Q: What surface of the target does this antibody Fv cover?

A: It covers a helical face of a hemerythrin family protein from Desulfovibrionaceae, where many acidic side chains lie among aromatic and aliphatic ones. All structures and binding outcomes here are predictions, with no affinity measurements behind them.

Q: The target sequence is: MIAWDESLAVGVTEIDEQHQAIIRLINDLAARQGQAEEADAAKALAFLRAYLHDHFDLETELMLDLGYPELDAHRQQHELFANHVIFFEIEKEFGVVSEQMLADILVFLKEWFISHITQEDKALGEFVRVQAMSG

The starting antibody is: VH: QVQLVQSGAEVKKPGASVKVSCKASGYTFTYHDINWVRQAPGQGLEWMGWISPYYGSPNYAQKVQGRVTMTADTSTSTAYMDLRSLRSDDTAVYYCARLLPYRSRIRVAVWGQGTTVTVSS VL: DIVMTQTPLSLSVTPGQPASISCKSSQSPSSDFDPWYDYWYLQKPGQPPQLLIYKASNRASGVPDRFSGSGSGTDFTLKISRVEAEDVGIYYCMQKLLGLYTFGQGTKVEIK

The predicted pose of the binder on its target:
Amino acid sequence: MIAWDESLAVGVTEIDEQHQAIIRLINDLAARQGQAEEADAAKALAFLRAYLHDHFDLETELMLDLGYPELDAHRQQHELFANHVIFFEIEKEFGVVSEQMLADILVFLKEWFISHITQEDKALGEFVRVQAMSG
Amino acid sequence: QVQLVQSGAEVKKPGASVKVSCKASGYTFTYHDINWVRQAPGQGLEWMGWISPYYGSPNYAQKVQGRVTMTADTSTSTAYMDLRSLRSDDTAVYYCARLLPYRSRIRVAVWGQGTTVTVSS
Amino acid sequence: DIVMTQTPLSLSVTPGQPASISCKSSQSPSSDFDPWYDYWYLQKPGQPPQLLIYKASNRASGVPDRFSGSGSGTDFTLKISRVEAEDVGIYYCMQKLLGLYTFGQGTKVEIK
């Protein structure tokens, strides 16, 4: 379980709102561990993946609008996540969604997402704040 | 300027496949998804899916899932849509598009000119 | 299975008069989906669609200020304050939600 804490806020309202929604989706997926409803877990995972893709689109659009100098490095972190999640979705499409697979996905999601928002997204949020003060 | 230029018209028989190309220019190809949208004669717009050139991953509309493959070649800045097992109700104009703007000063959605695909016996 | 419902499906407008097109999404959002975005396209005869409004209320580049968009959640509106002859065509709303794009059925706008 990930609890939202104000130390996770990056200071951009729409990004912080989406980060909170993503945390709730991860926690909902985690609450499904140990249940016999693998189809519901697969649906929840697909929903989370789609939400993260839209979230990454928001961040890309913001970085392009601002001319963010670290855009490519930031998007490389999105690529690392996307490649990992796509691999699990391919296995699901072949009818393999196990409790061990769900557990592995959840460990990855929790570790990657917290690292991403506390590092890459915080740096983006600081850039946005500095740009607003300059302008 | 941002452009999407599509391959030419195709006439196919039921059961065949069609592959439509979409060459992008005027922007960094890997920064935006390429969407595919079709329009049957006298009908509205139907979204078919997108391909992310950066991530290499597609997302398909449910109606075409299993019959379509969308790819991107970053070396030529070209997206492709391959539709298989064609039926007469696949007759449409097929567009590639960037559906969302990408710059705050220039809010541009860009559509290709369209590719007419006719499926008839 | 998201459905975007436009009303009306057809409009016949006297030049210089206002027009309004409504778009409603069938999907009930959970709190995890906010905010929602809507986009408006115009397809003139024989042309690909062109963007009018993005993210509910922002005019695309080169779009006259007689076009305005509003709304949020599941309900969105396009307004044309004074319809001109060049505004004829089919208007589509479009929603991006969870990696899926859905078009409305279209609203044909004609001059009386």

Numbering runs sequentially along each chain, without an antibody scheme. Heavy-chain S104 grazes target D65, while heavy-chain N59 and light-chain S31 make no lasting contact. Is combining heavy-chain N59G and S104R with light-chain S31A deleterious to binding?

A: Yes, it is predicted to be deleterious, so the start remains the working design. The arginine rests against target D65 and makes a backbone hydrogen bond with E61, but heavy-chain Y55 trades target H53 for F56. That rearrangement may cost more than the new contacts return.

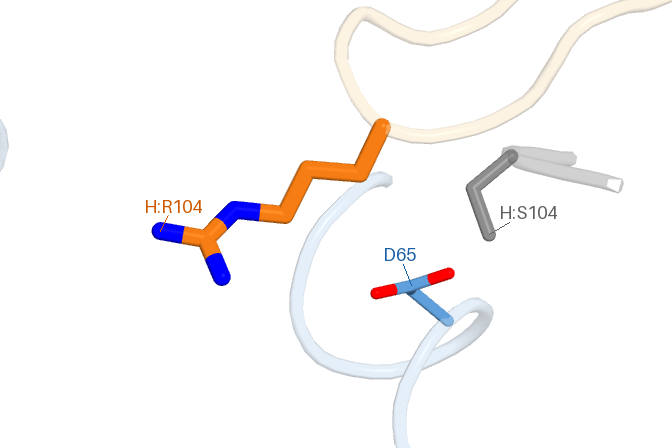
Heavy-chain S104R near target D65, with the old binder overlaid on the new pose, the old side chain gray, the new one orange and the target blue. Dashes in these pictures mark polar contacts in a single prediction; the description keeps to bonds found in a majority of the models.

Q: Light-chain F33 lies against target F47. Does the F33I variant retain, exceed or fall short of the working design's binding?

A: It retains it in the prediction, and is not adopted. Isoleucine keeps target F47 and adds A21, suggesting that this hydrophobic patch does not require a ring.

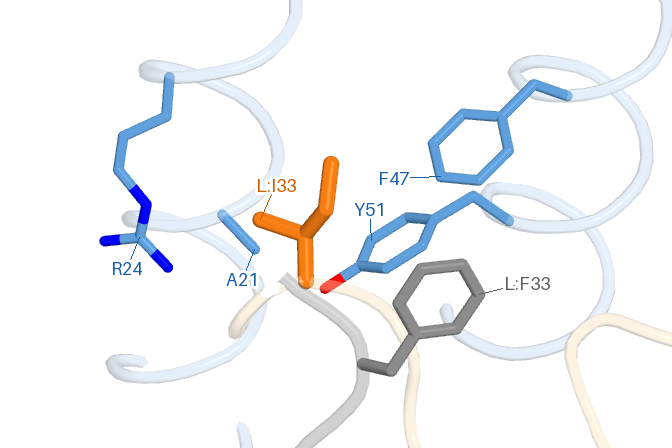
Light-chain F33I with target A21, R24, F47 and Y51.

Q: Light-chain D32 has no stable target contact. Is the D32L variant a stronger binder?

A: No, it is predicted to be weaker, so aspartate stays. The variant has no reliable modelled pose, leaving the cause unclear.

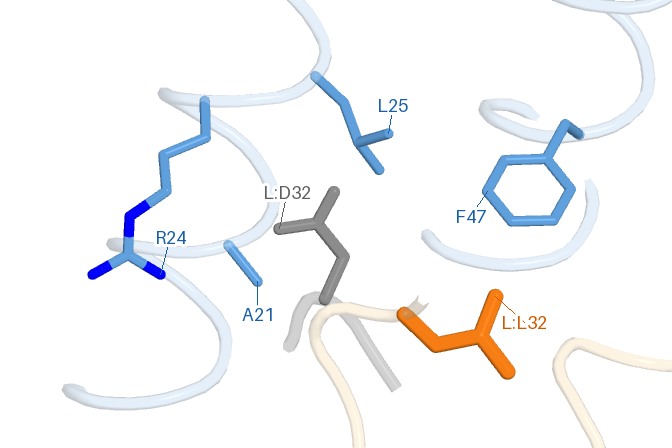
Light-chain D32L with target A21, R24, L25 and F47.

Q: Heavy-chain Y54, in CDR-H2, lies against target R75 and E79 and hydrogen-bonds to the backbone of R75 and Q76. Would Y54F bind better or worse?

A: Better, by prediction, and Y54F enters the working design. The ring keeps its packing without the hydrogen bonds. Perhaps those bonds do not repay the cost of stripping water from the hydroxyl.

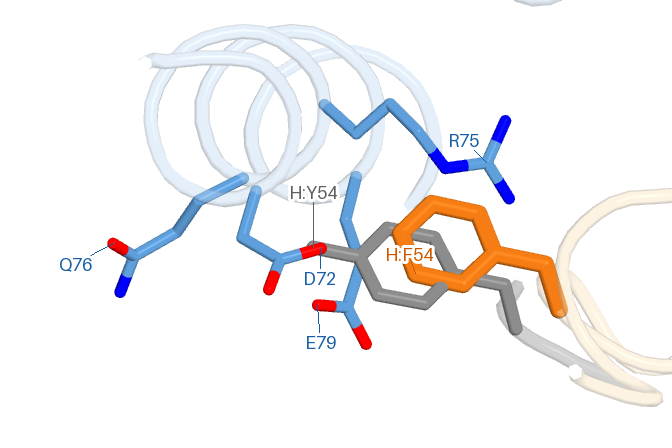
Heavy-chain Y54F with target D72, R75, Q76 and E79.

Q: Light-chain D34 brushes target F47 and Y51. Is D34R an improvement or a regression?

A: Neither; its computed binding is on par, and it is set aside. Arginine only skims target Q18 and Y51. Elsewhere, light-chain K96 gains a salt bridge to target D57 while light-chain K55 loses one to E14, so the changes may cancel.

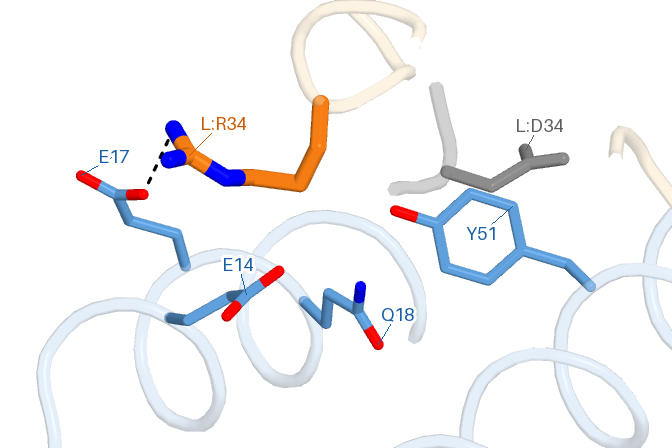
Light-chain D34R with target E14, Q18 and Y51, the old binder overlaid on the new pose.

Q: Heavy-chain Y102 contacts target L58 and E61, with a backbone hydrogen bond to the latter. Light-chain S31 has no steady partner, and D34 only its faint contacts. Which better describes heavy-chain Y102N with light-chain S31D and D34W: stronger or weaker?

A: Neither; it is expected to bind equivalently and is not kept. Tryptophan spreads across target Q18, A21, I22, Y51, D54 and H55, the new aspartate grazes Y51, and asparagine scarcely reaches E61. A light-chain gain may offset a heavy-chain loss.

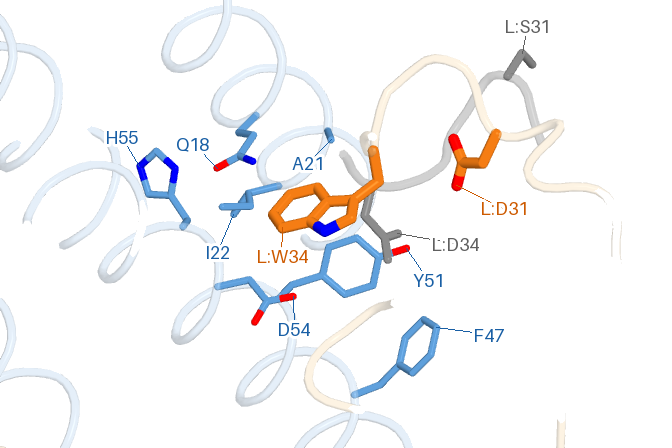
Light-chain D34W and S31D with target Q18, A21, I22, Y51, D54 and H55.

Q: Beside heavy-chain Y102 and its contacts, P101 grazes target E61, while light-chain K55 pairs with target E14. Are heavy-chain P101M and Y102V with light-chain K55H deleterious?

A: Yes, severely so in the prediction, and they are dropped. No dependable pose emerges. Losing proline's rigidity, the aromatic ring or the positive charge could each contribute.

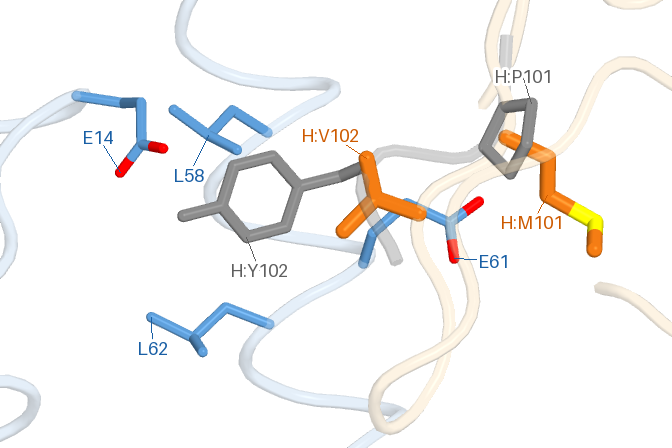
Heavy-chain Y102V and P101M with target E14, L58, E61 and L62.

Q: In the working design, light-chain D32 now forms a salt bridge with target R24, light-chain L98 rests on target F47 and Y51, and heavy-chain L100 has no steady contact. Does heavy-chain L100T with light-chain D32W and L98Y retain, exceed or fall short of its binding?

A: It retains the predicted binding, and the working design stands. Tryptophan only brushes target R24 and threonine E61, while tyrosine meets A50 and makes a backbone hydrogen bond with D54. Light-chain K96 gains a bridge to target D57, possibly compensating for the one lost.

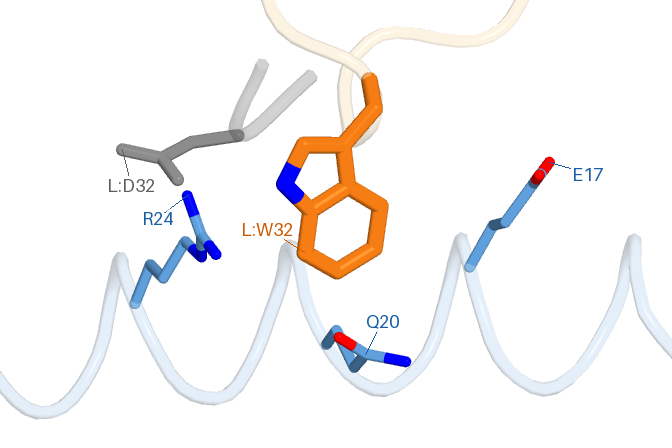
Light-chain D32W with target E17, Q20 and R24, the old binder overlaid on the new pose.

Q: Heavy-chain Y31 sits against target L64, L71 and R75 and hydrogen-bonds to D72. Heavy-chain R103 skims target E61, L62 and D65, and light-chain Y37 skims E14 and Q18. Is heavy-chain Y31G and R103K with light-chain Y37F a stronger binder?

A: No, it is modelled to bind about as well, and is not adopted. Glycine and lysine touch only lightly, and phenylalanine has no lasting contact. Heavy-chain T28 now meets target L64, which may partly replace the missing ring.

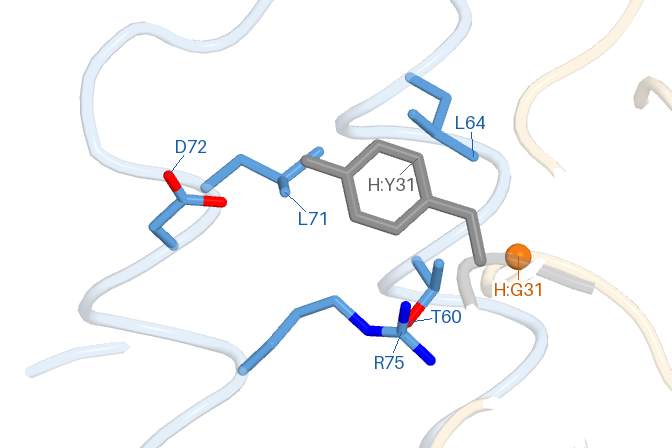
Heavy-chain Y31G with target T60, L64, L71, D72 and R75.

Q: Light-chain K96 forms a salt bridge with target D54, whereas heavy-chain P101 and light-chain D34 make glancing contacts. Would heavy-chain P101R with light-chain D34F and K96N bind better or worse?

A: Worse, the prediction says, so none is kept. Arginine bridges to target D57 and phenylalanine meets A21 and Y51, but asparagine hardly reaches D54. Losing that salt bridge, along with packing by light-chain P35 and L98, may outweigh the gains.

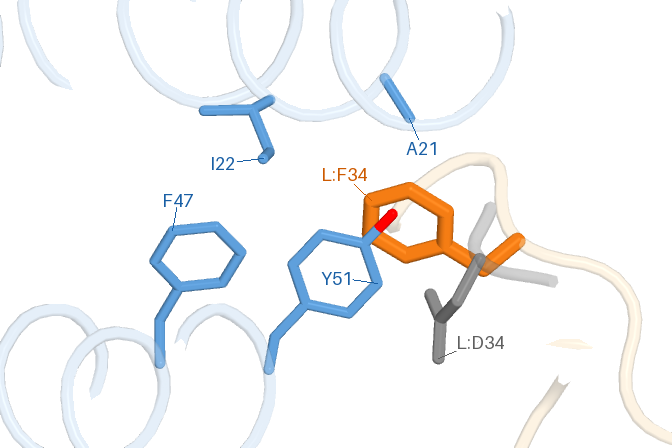
Light-chain D34F with target A21, I22, F47 and Y51.

Q: Heavy-chain Y55 nestles among target H53, H78, E79 and A82. Light-chain D32 pairs with target R24, and D34 brushes target F47 and Y51. Is heavy-chain Y55S with light-chain D32I and D34Y an improvement or a regression?

A: A large predicted regression, and it is discarded. Serine just reaches target A82 and I86, and isoleucine loses R24, although the new tyrosine meets Y51. Removing the heavy-chain ring is a plausible cause, but this variant cannot isolate it.

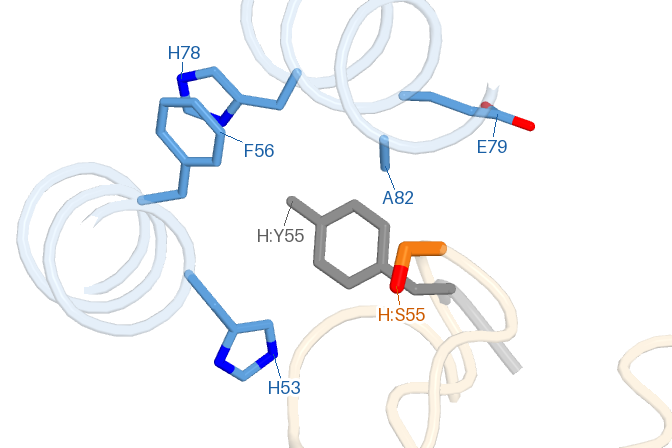
Heavy-chain Y55S with target H53, F56, H78, E79 and A82.

Q: Heavy-chain Y55N alone replaces that same ring. Which describes this variant, stronger or weaker?

A: Weaker, as computed, so tyrosine stays. Asparagine keeps only a faint contact with target A82, suggesting that this site needs a large side chain to span H53 and H78.

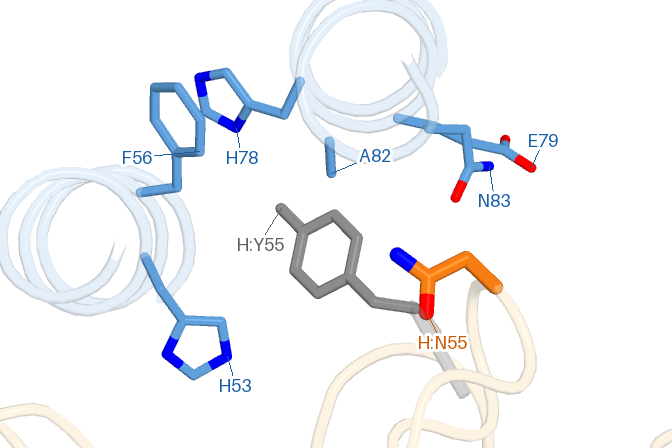
Heavy-chain Y55N with target H53, H78, E79 and A82.

Q: On the heavy chain, H32 grazes target L64, D33 hydrogen-bonds to target H53 near the like-charged D57, and W50 leans on H53. Are H32K, D33H and W50L together deleterious?

A: Yes, predicted binding falls, and they are left out. Histidine hydrogen-bonds to target D57, lysine skims D57 and E61, and leucine still meets H53. However, the pose shifts, separating heavy-chain Y31 from target D72 and heavy-chain Y55 from H53. That may outweigh any relief of charge repulsion.

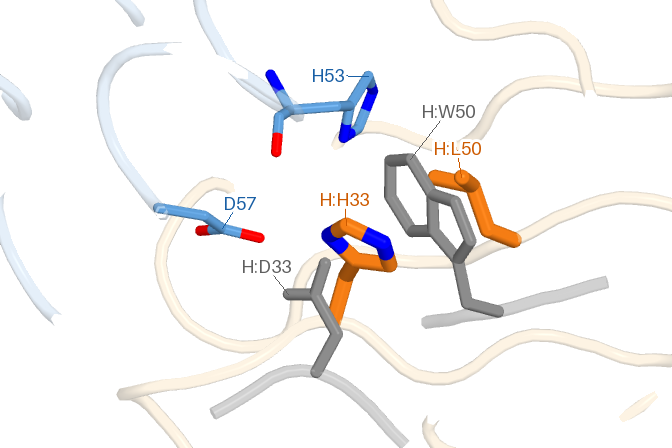
Heavy-chain D33H and W50L with target H53 and D57.

Q: Heavy-chain R105 brushes target D65, heavy-chain I106 has no steady contact, and light-chain F33 rests on target F47. Does heavy-chain R105K and I106G with light-chain F33Y retain, exceed or fall short of the working design's binding?

A: It is predicted to exceed it, and all three edits are carried forward. Tyrosine covers target A21, L25 and F47, with a backbone hydrogen bond to Y51. Lysine and glycine add no contacts, but heavy-chain H32 now hydrogen-bonds to target E61, and heavy-chain R107 forms a salt bridge with it. Glycine may let CDR-H3 settle differently, though no single edit can take the credit.

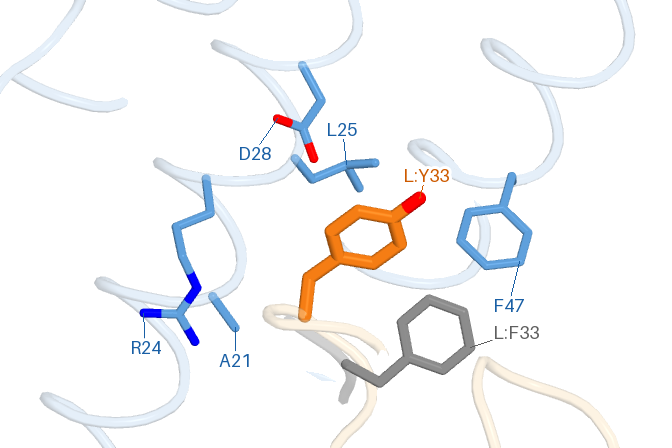
Light-chain F33Y with target A21, R24, L25, D28 and F47.

Q: Heavy-chain S57 grazes target R49, while heavy-chain G106 and light-chain A56 lack stable contacts. Is heavy-chain S57A and G106N with light-chain A56V a stronger binder?

A: No, it is predicted to be far weaker and is dropped. None of the new residues holds the target, and heavy-chain H32, D33 and Y102 lose interactions with target E61, H53 and L58, respectively. An indirect effect on loop shape seems plausible.

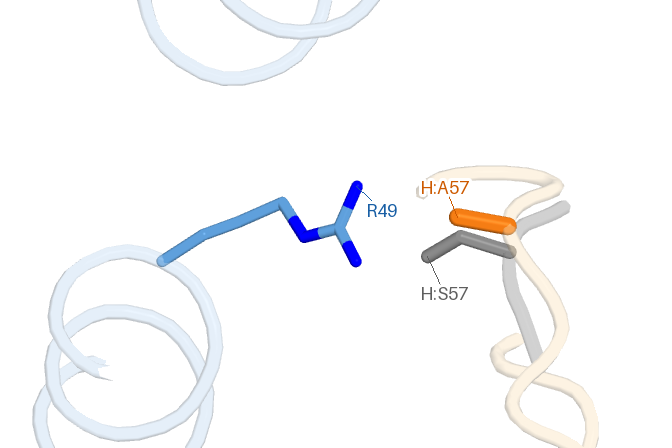
Heavy-chain S57A with target R49.

Q: Heavy-chain P58 lightly touches target R49. Would P58T bind better or worse?

A: Neither; predicted binding is about the same, and proline stays. Threonine makes no lasting contact, so that light touch probably matters little.

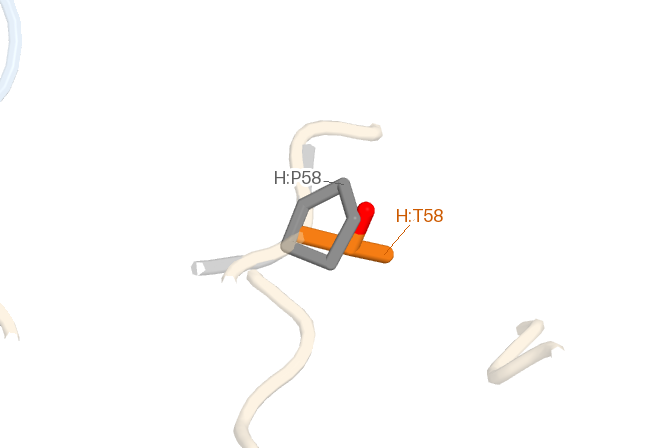
Heavy-chain P58T, with no target residue close enough to draw.

Q: Which design is best overall?

A: The one carrying heavy-chain Y54F, R105K and I106G with light-chain F33Y. It is predicted to bind far better than the start, with moderate confidence in its modelled interface.

Its sequence is: VH: QVQLVQSGAEVKKPGASVKVSCKASGYTFTYHDINWVRQAPGQGLEWMGWISPFYGSPNYAQKVQGRVTMTADTSTSTAYMDLRSLRSDDTAVYYCARLLPYRSKGRVAVWGQGTTVTVSS VL: DIVMTQTPLSLSVTPGQPASISCKSSQSPSSDYDPWYDYWYLQKPGQPPQLLIYKASNRASGVPDRFSGSGSGTDFTLKISRVEAEDVGIYYCMQKLLGLYTFGQGTKVEIK

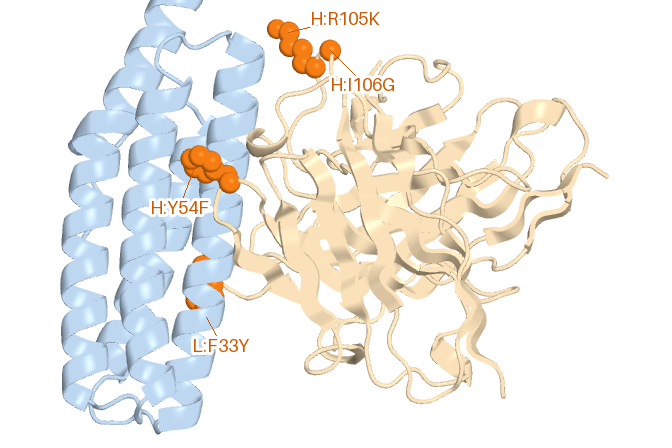
The final complex, with the target pale blue, the binder pale orange and side chains that differ from the start as orange spheres.

Q: What does this target want from a binder?

A: The predictions favor aromatic rings in CDR-H2: phenylalanine over tyrosine at heavy-chain 54, against target R75 and E79, and tyrosine at heavy-chain 55, among target H53, H78 and A82. The patch around target F47 and Y51 suits hydrophobic packing from light-chain Y33, P35 and L98.

They also favor positive partners for the target's acids. In the final model, heavy-chain R103 and R107 cover target E61 and D65, light-chain K96 pairs with D54, and light-chain K55 with E14. Glycine at heavy-chain 106 may help position its loop, although support for it and for these charges comes from combined edits.

The predictions argue against small polar residues at heavy-chain 55, leucine at light-chain 32, and combinations that disturb heavy-chain D33 and W50 around target H53. Extra contacts alone are not enough, since no variant with a bulkier residue at light-chain 34 improves predicted binding.